The starting design is a 115-residue nanobody directed at the Sll0783 protein from the Terrabacteria group, and the model finds no settled way for it to sit on that target. Every structure and outcome here is a prediction, with nothing measured in a lab.

Target sequence: MTSAELSDVEKKSLEEIPHPSLPEGSSIYGGTKVFPDLQAEDGETYFTLVHGIAHESSVSFVAVLQATRALRKGFESAMYFYGPGSLNCLATRGFPTTGTSAFPGEHNINDQLKTFIGEGGKVYCCRFGLSLHGAREEDLIEGVIPTHPLDVQDALIYYARKGAIINSTYQL

Starting design: QVQLVESGGALVQPGGSLRLSCAASGFTFPIEVVRWYRQAPGKEREWVAGMNFEVDMTSYEDSVKGRFTISRDDARNTVYLQMNSLKPEDTAVYYCNVRSDRQYWGQGTQVTVSS

Structure prediction before any mutation:
């Protein structure tokens, strides 16, 4: 093929090839919301129960994000980490950060938990889950409340009786 | 009786500074957390900053980090929000929120940043 001529099909294809990157200004936050902006009513509570392991950053990341957004909407918000989820509460982890400036990869879940606590969120972490994974209470992020293995069920009953919105993750 | 009185809102030029105060009285339970929120006309209320006294932590929304500082004067039972390098987008009604036995809200103070 000479440099002078492309077929009509080739010219059209080049003009219409979708760029592999998103268009400028595209964002997962850029579209119109489907649901109205809802705020907590007086005394409403949000309880998040996290089983997901720290290695699946989107599970734990989204859980902390949702619990923090609940605080900002005016809910009382608490998180309870148990089983493999207890590893999310460690002050020192070998997890990579996730996302980028266009997608979350500059976020550290430890920093997100510190933010949640600093905004008045309560964080509980099961001692049994820590022990099963070779971790100790002194390894926890400051402000995390270590709990008795039997507390997870009582916490769930407590928050359910308060009429809390219950958000739960579970991962095998 | 629990009362929260905010003050210090004003009209200021871009690049200026203001210090907001939230004076608390009548609390019988320890204050655990103080938060500042703001609401611009036609927008949802947004969290700005928080101070948790139980764990001695502070936190700031990204757009105000490095410009705003939350502090407390225990002698006066007052919480402050020092706002520096103010921008037009900081224009809002600013609310103090205090958590002790429950959450309490102030009435708000207007901050306007305009030429």
């Amino acid at each position: 093929m000479t440099s002078a001529e492309l077929s009509d099909v080739e010219k059209k294809s080049l003009e219409e090839i979708p760029h592999p990157s998103l268009p400028e200004g595209s964002s997962i936050y850029g579209g119109t919301k489907v649901f109205p902006d809802l705020q907590a009513e007086d005394g409403e509570t949000y309880f998040t129960l996290v089983h997901g392991i720290a290695h699946e950053s989107s599970v734990s990341f989204v859980a902390v994000l949702q619990a923090t957004r609940a605080l900002r909407k005016g809910f009382e918000s608490a998180m309870y980490f148990y089983g493999p989820g207890s590893l999310n509460c460690l002050a020192t982890r070998g997890f990579p950060t996730t996302g980028t400036s266009a997608f979350p990869g500059e976020h550290n879940i430890n920093d997100q938990l510190k933010t949640f606590i600093g905004e008045g969120g309560k964080v509980y972490c099961c001692r049994f889950g820590l022990s099963l994974h070779g971790a100790r209470e002194e390894d926890l992020i400051e402000g995390v409340i270590p709990t008795h293995p039997l507390d997870v069920q009582d916490a769930l009953i407590y928050y359910a009786r308060k009429g809390a919105i219950i958000n739960s993750t579970y991962q095998l | 009786q629990v009362q929260l009185v905010e003050s210090g809102g004003a009209l200021v030029q871009p690049g200026g500074s203001l210090r907001l105060s939230c004076a608390a009285s009548g609390f019988t339970f320890p204050i655990e957390v103080v938060r500042w929120y703001r609401q611009a006309p036609g927008k949802e209320r947004e969290w700005v900053a928080g101070m948790n006294f139980e764990v001695d932590m502070t936190s700031y929304e990204d757009s105000v980090k490095g410009r705003f500082t939350i502090s407390r004067d225990d002698a006066r039972n007052t919480v402050y929000l020092q706002m520096n390098s103010l921008k037009p987008e900081d224009t809002a009604v600013y609310y103090c929120n205090v958590r002790s036995d429950r959450q309490y809200w102030g009435q708000g103070t207007q901050v306007t940043v305009s030429s």

Numbering runs sequentially along each chain, without an antibody scheme.

## Variant 1

The binder changes p.Arg35Gln + p.Glu54Leu remove charges from CDR1 and CDR2, where neither old residue has assignable contacts. Computed against the starting design, the pair is negative for binding. The variant also lacks a reliable placement, so contacts cannot explain the loss.

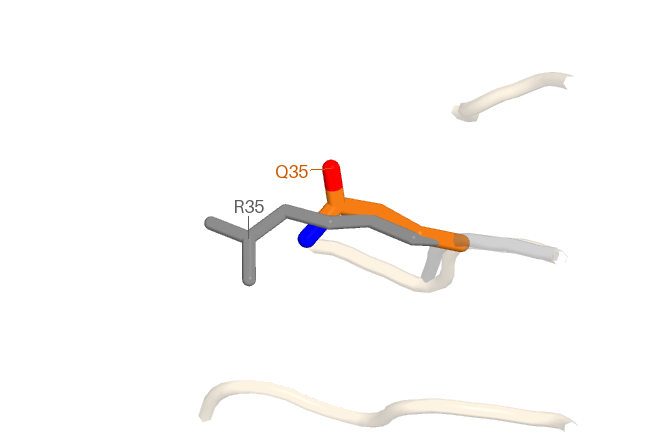
The p.Arg35Gln site, with the old binder laid onto the new pose, shows the old side chain in gray and the new in orange; target residues, blue in other close-ups, are too distant to draw. Throughout, dashed lines are the polar contacts of just the one model drawn; a bond that most other predictions lack is treated as absent in the text.

## Variant 2

In CDR2, p.Ser59Gln lengthens a polar side chain with no established partner. The predicted binding verdict is a worsening. Placement stays uncertain, and the starting sequence remains the working design.

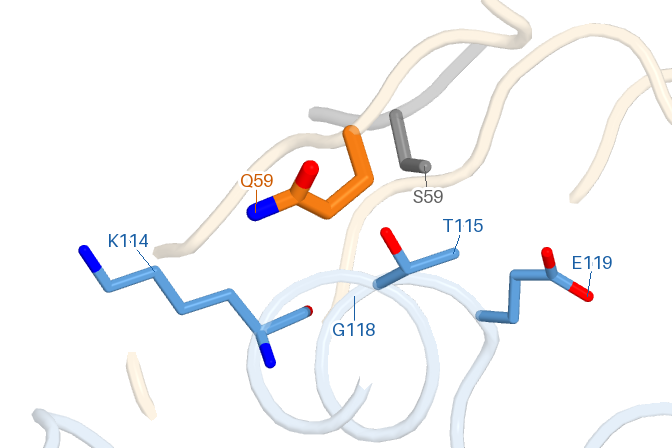
The p.Ser59Gln site with target Lys114, Thr115, Gly118 and Glu119.

## Variant 3

The change p.Arg35Asn swaps the long CDR1 cation, which has no defined contacts, for a short amide. Given this change, the model expects improved binding. The nanobody now has a definite pose, with Asn35 hydrogen bonding to the backbone of target Glu119. A compact polar group probably allows a closer approach than arginine. This becomes the working design.

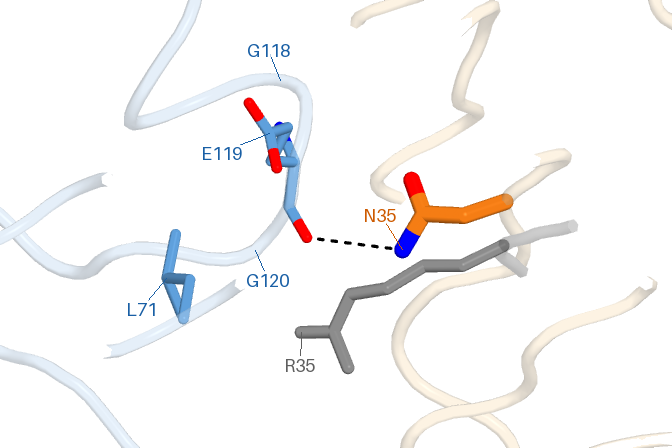
The p.Arg35Asn site with target Leu71, Gly118, Glu119 and Gly120.

## Variant 4

In CDR2, p.Gly50Lys replaces a glycine that just grazes target Gly118. It appears highly detrimental to predicted binding. The defined pose is lost, perhaps because a long, charged side chain has no room so near the target's backbone.

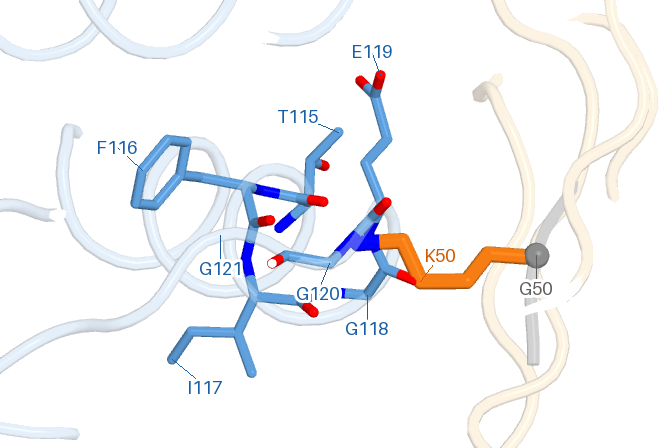
The p.Gly50Lys variant laid onto the earlier pose, with target Thr115 through Gly121.

## Variant 5

The change p.Val33Tyr enlarges a CDR1 residue that rests against target Gly120. Relative to the working design, the computed effect on binding is strongly negative. No dependable contacts remain. Valine plausibly fits closely over the glycine, where an aromatic ring would push the proteins apart.

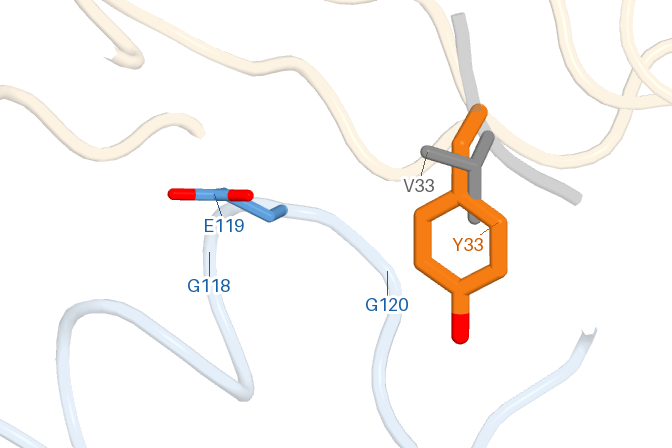
The p.Val33Tyr site with target Gly118, Glu119 and Gly120.

## Variant 6

In CDR2, p.Asn52Asp replaces an amide that hydrogen bonds to the backbone of target Ile117. The model's verdict is much worse binding, and it can no longer place the nanobody with confidence. Aspartate has a similar shape but its side chain cannot donate a hydrogen bond, which likely matters beside backbone carbonyls.

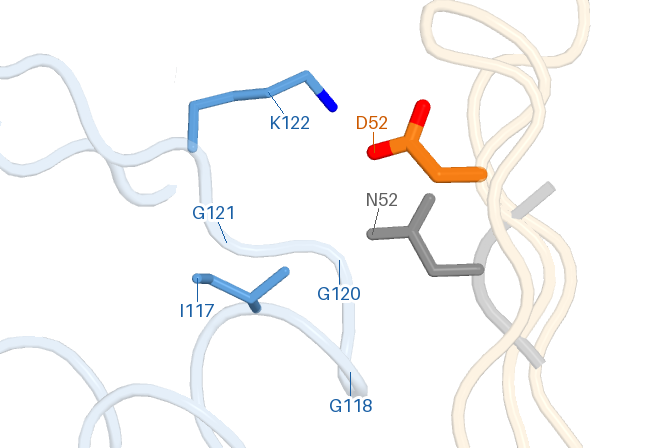
The p.Asn52Asp site with target Ile117, Gly118, Gly120, Gly121 and Lys122.

## Variant 7

The change p.Glu54Met removes the CDR2 carboxylate that forms a salt bridge with target Lys122. With methionine here, binding is expected to diminish. The pose becomes uncertain, suggesting that the charge pair helps hold the loop on the target.

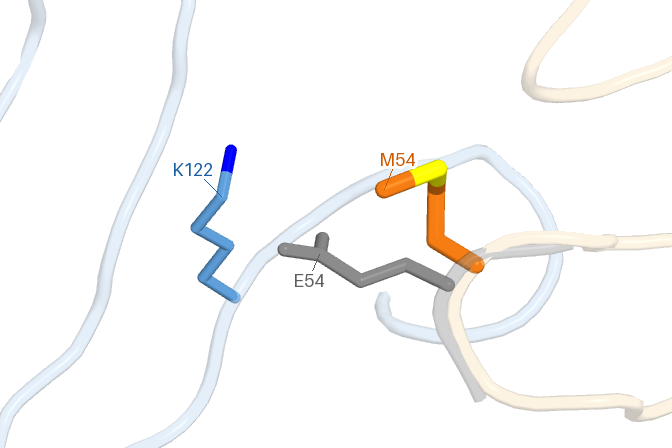
The p.Glu54Met site with target Lys122.

## Variant 8

The pair p.Gly50Gln + p.Arg99Ala alters the glycine beside target Gly118 and the CDR3 arginine that hydrogen bonds to the backbone of target Leu71 and Phe75. Together they appear very harmful to modelled binding. No clear pose survives, and either crowding at position 50 or the lost arginine bonds could be responsible.

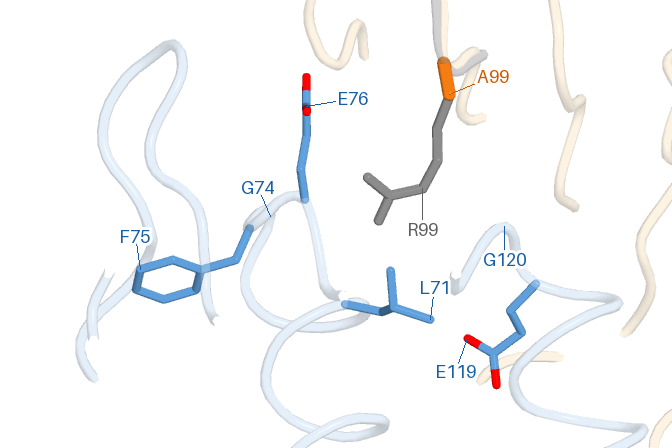
The p.Arg99Ala site laid onto the earlier pose, with target residues including Leu71, Phe75 and Glu119.

## Variant 9

In CDR2, p.Met57Asp replaces a side chain lying against target Ile117 and Glu142. Computed against the working design, it is sharply negative for binding, and the interface is left unresolved. Aspartate probably gives up nonpolar contact with the isoleucine while bringing a like charge toward the glutamate.

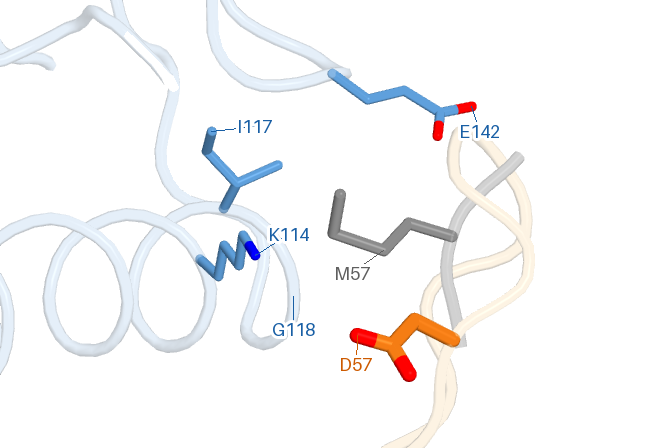
The p.Met57Asp site with target Lys114, Ile117, Gly118 and Glu142.

## Variant 10

The changes p.Val33Ala + p.Arg99Trp trim the valine over target Gly120 and replace the arginine bonded to target Leu71 and Phe75. The predicted verdict is greatly worsened binding. The nanobody has no trustworthy placement, possibly through lost packing, lost hydrogen bonds or the bulk of tryptophan.

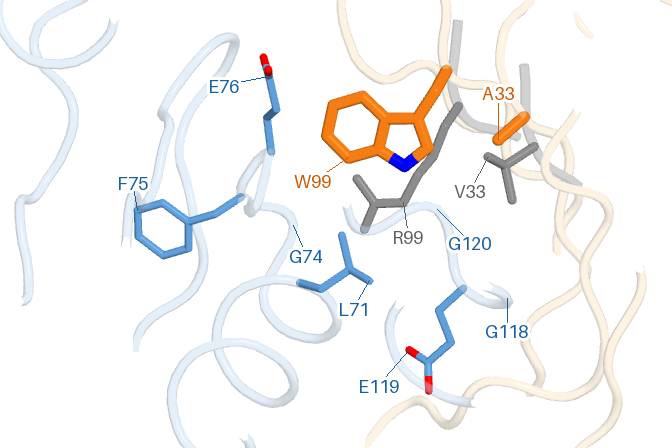
The p.Val33Ala + p.Arg99Trp sites, with target residues including Leu71, Phe75 and Gly120.

## Variant 11

Here p.Arg99Pro alone replaces the partner of the target's Leu71 and Phe75 backbone. Given proline, the model expects much weaker binding and offers no firm pose. This isolates position 99. Proline cannot donate hydrogen bonds and may also distort CDR3, so both effects could contribute.

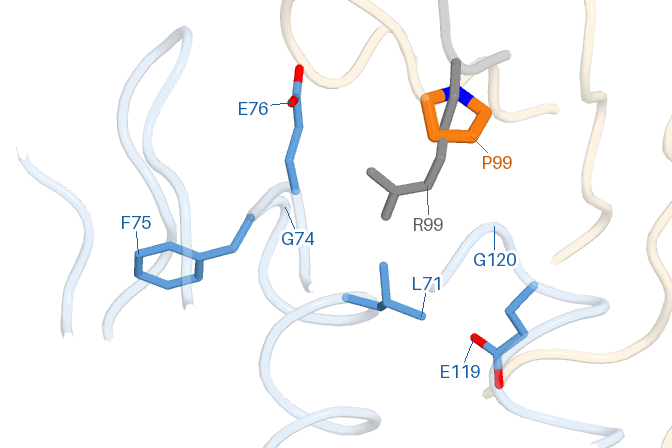
The p.Arg99Pro variant laid onto the earlier pose, with target residues including Leu71, Gly74 and Phe75.

## Variant 12

The pair p.Gly50Leu + p.Arg99Met puts nonpolar residues in place of the glycine near target Gly118 and the arginine reaching target Leu71 and Phe75. It appears severely detrimental to predicted binding. Contacts can no longer be assigned. Methionine keeps much of arginine's length without its donors, and leucine may crowd the interface, but the effects cannot be separated.

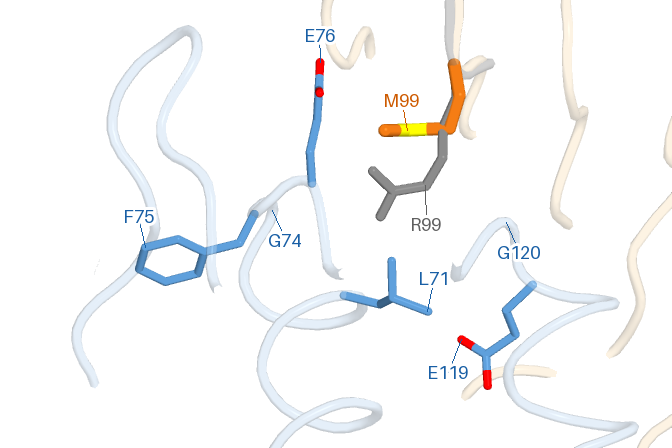
The p.Arg99Met site laid onto the earlier pose, with target residues including Leu71, Phe75 and Glu76.

## Variant 13

Within CDR2, p.Gly50Trp + p.Met57Asn changes the glycine skimming target Gly118 and the methionine touching target Ile117 and Glu142. Against the working design, the computed result is heavily negative for binding. The pose is again uncertain. Tryptophan may not fit, and asparagine may cover too little of the isoleucine.

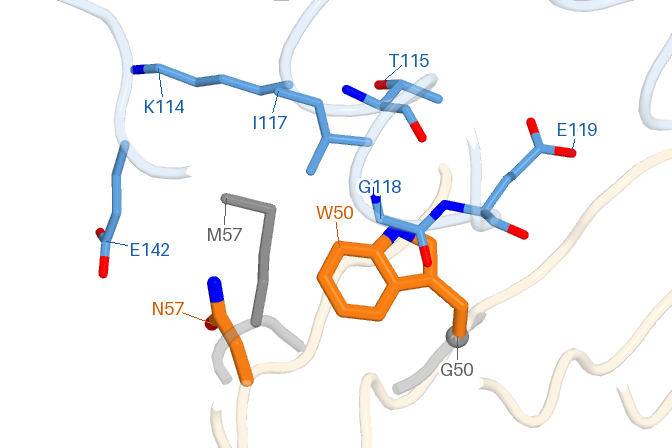
The p.Gly50Trp + p.Met57Asn variant laid onto the earlier pose, with target residues including Ile117, Gly118 and Glu142.

## Variant 14

The changes p.Met57Tyr + p.Ser59Gln replace the methionine against target Ile117 and Glu142 and a serine that only brushes target Gly118 and Glu119. The model's verdict is greatly improved binding. Tyr57 keeps methionine's partners and adds target Lys114 and Gly118, while Gln59 also leans on Lys114. Elsewhere, binder Asn52 gains a hydrogen bond to the backbone of target Gly121, and binder Asp62 comes near target Asp111, a potentially repulsive pairing.

Broader coverage of the target helix probably explains the gain. Neither change earns sole credit: p.Ser59Gln alone was unfavorable, but in a design that still had Arg35 and no settled pose. Both join the working design.

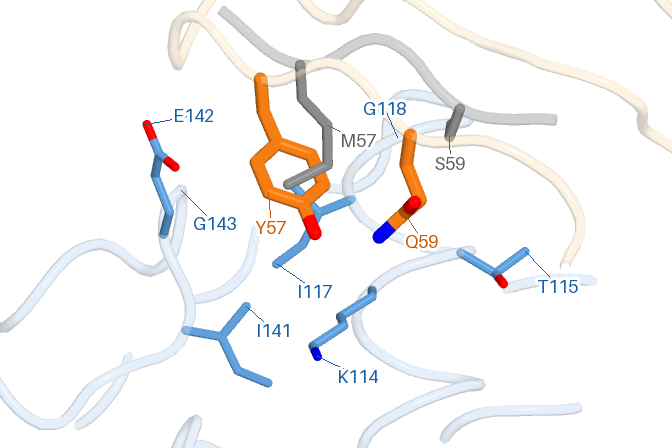
The p.Met57Tyr + p.Ser59Gln sites, with target residues including Lys114, Ile117, Gly118 and Glu142.

## Variant 15

In CDR1, p.Phe29Ser + p.Glu32Lys replaces two residues with no consistent target contact. The pair appears beneficial to predicted binding. Neither new residue engages the target steadily, so the contacts do not explain the gain. Both changes are kept.

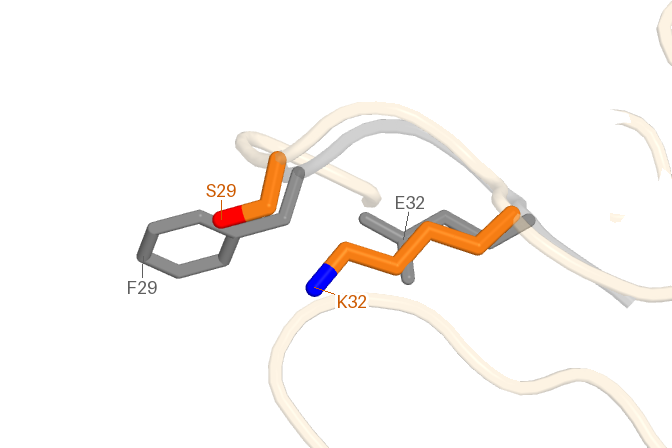
The p.Phe29Ser + p.Glu32Lys sites, with no target residue near enough to draw.

## The final design

The best design carries p.Phe29Ser + p.Glu32Lys + p.Arg35Asn + p.Met57Tyr + p.Ser59Gln. It has a confidently modelled interface and is predicted to bind far better than the start.

Final sequence: QVQLVESGGALVQPGGSLRLSCAASGFTSPIKVVNWYRQAPGKEREWVAGMNFEVDYTQYEDSVKGRFTISRDDARNTVYLQMNSLKPEDTAVYYCNVRSDRQYWGQGTQVTVSS

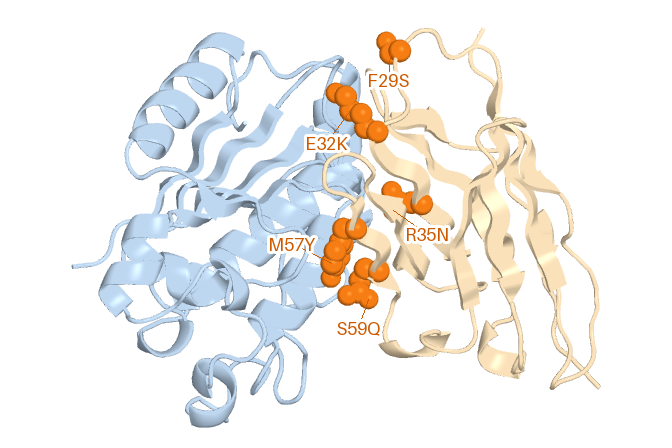
The whole final complex, with the target pale blue, the binder pale orange and side chains that differ from the start as orange spheres.

## What this target wants

The predictions favor a close fit around the target helix ending at Glu119 and the glycines after it. Short neutral amides suit this exposed backbone: binder Asn35 bonds to target Glu119, and Asn52 to target Ile117 and Gly121. Compact Val33 covers target Gly120, and the framework aromatics Tyr37 and Trp47, never varied, also meet the helix.

Around this core, the model prefers aromatic Tyr57 together with Gln59 over target Lys114, an acid at binder position 54 for target Lys122, and arginine at 99, which in the final design bonds to the backbone of target Leu71 and Glu119. Binder Val55 against target Gly143 and Ile145, and the salt bridge from binder Arg102 to target Asp42, extend the interface but remain untested.

The predictions argue against aspartate at binder position 52 or 57, tyrosine at 33, and giving up Glu54 or Arg99. They also favor keeping Gly50, since every variant with a side chain there fares far worse, although only lysine is tested alone.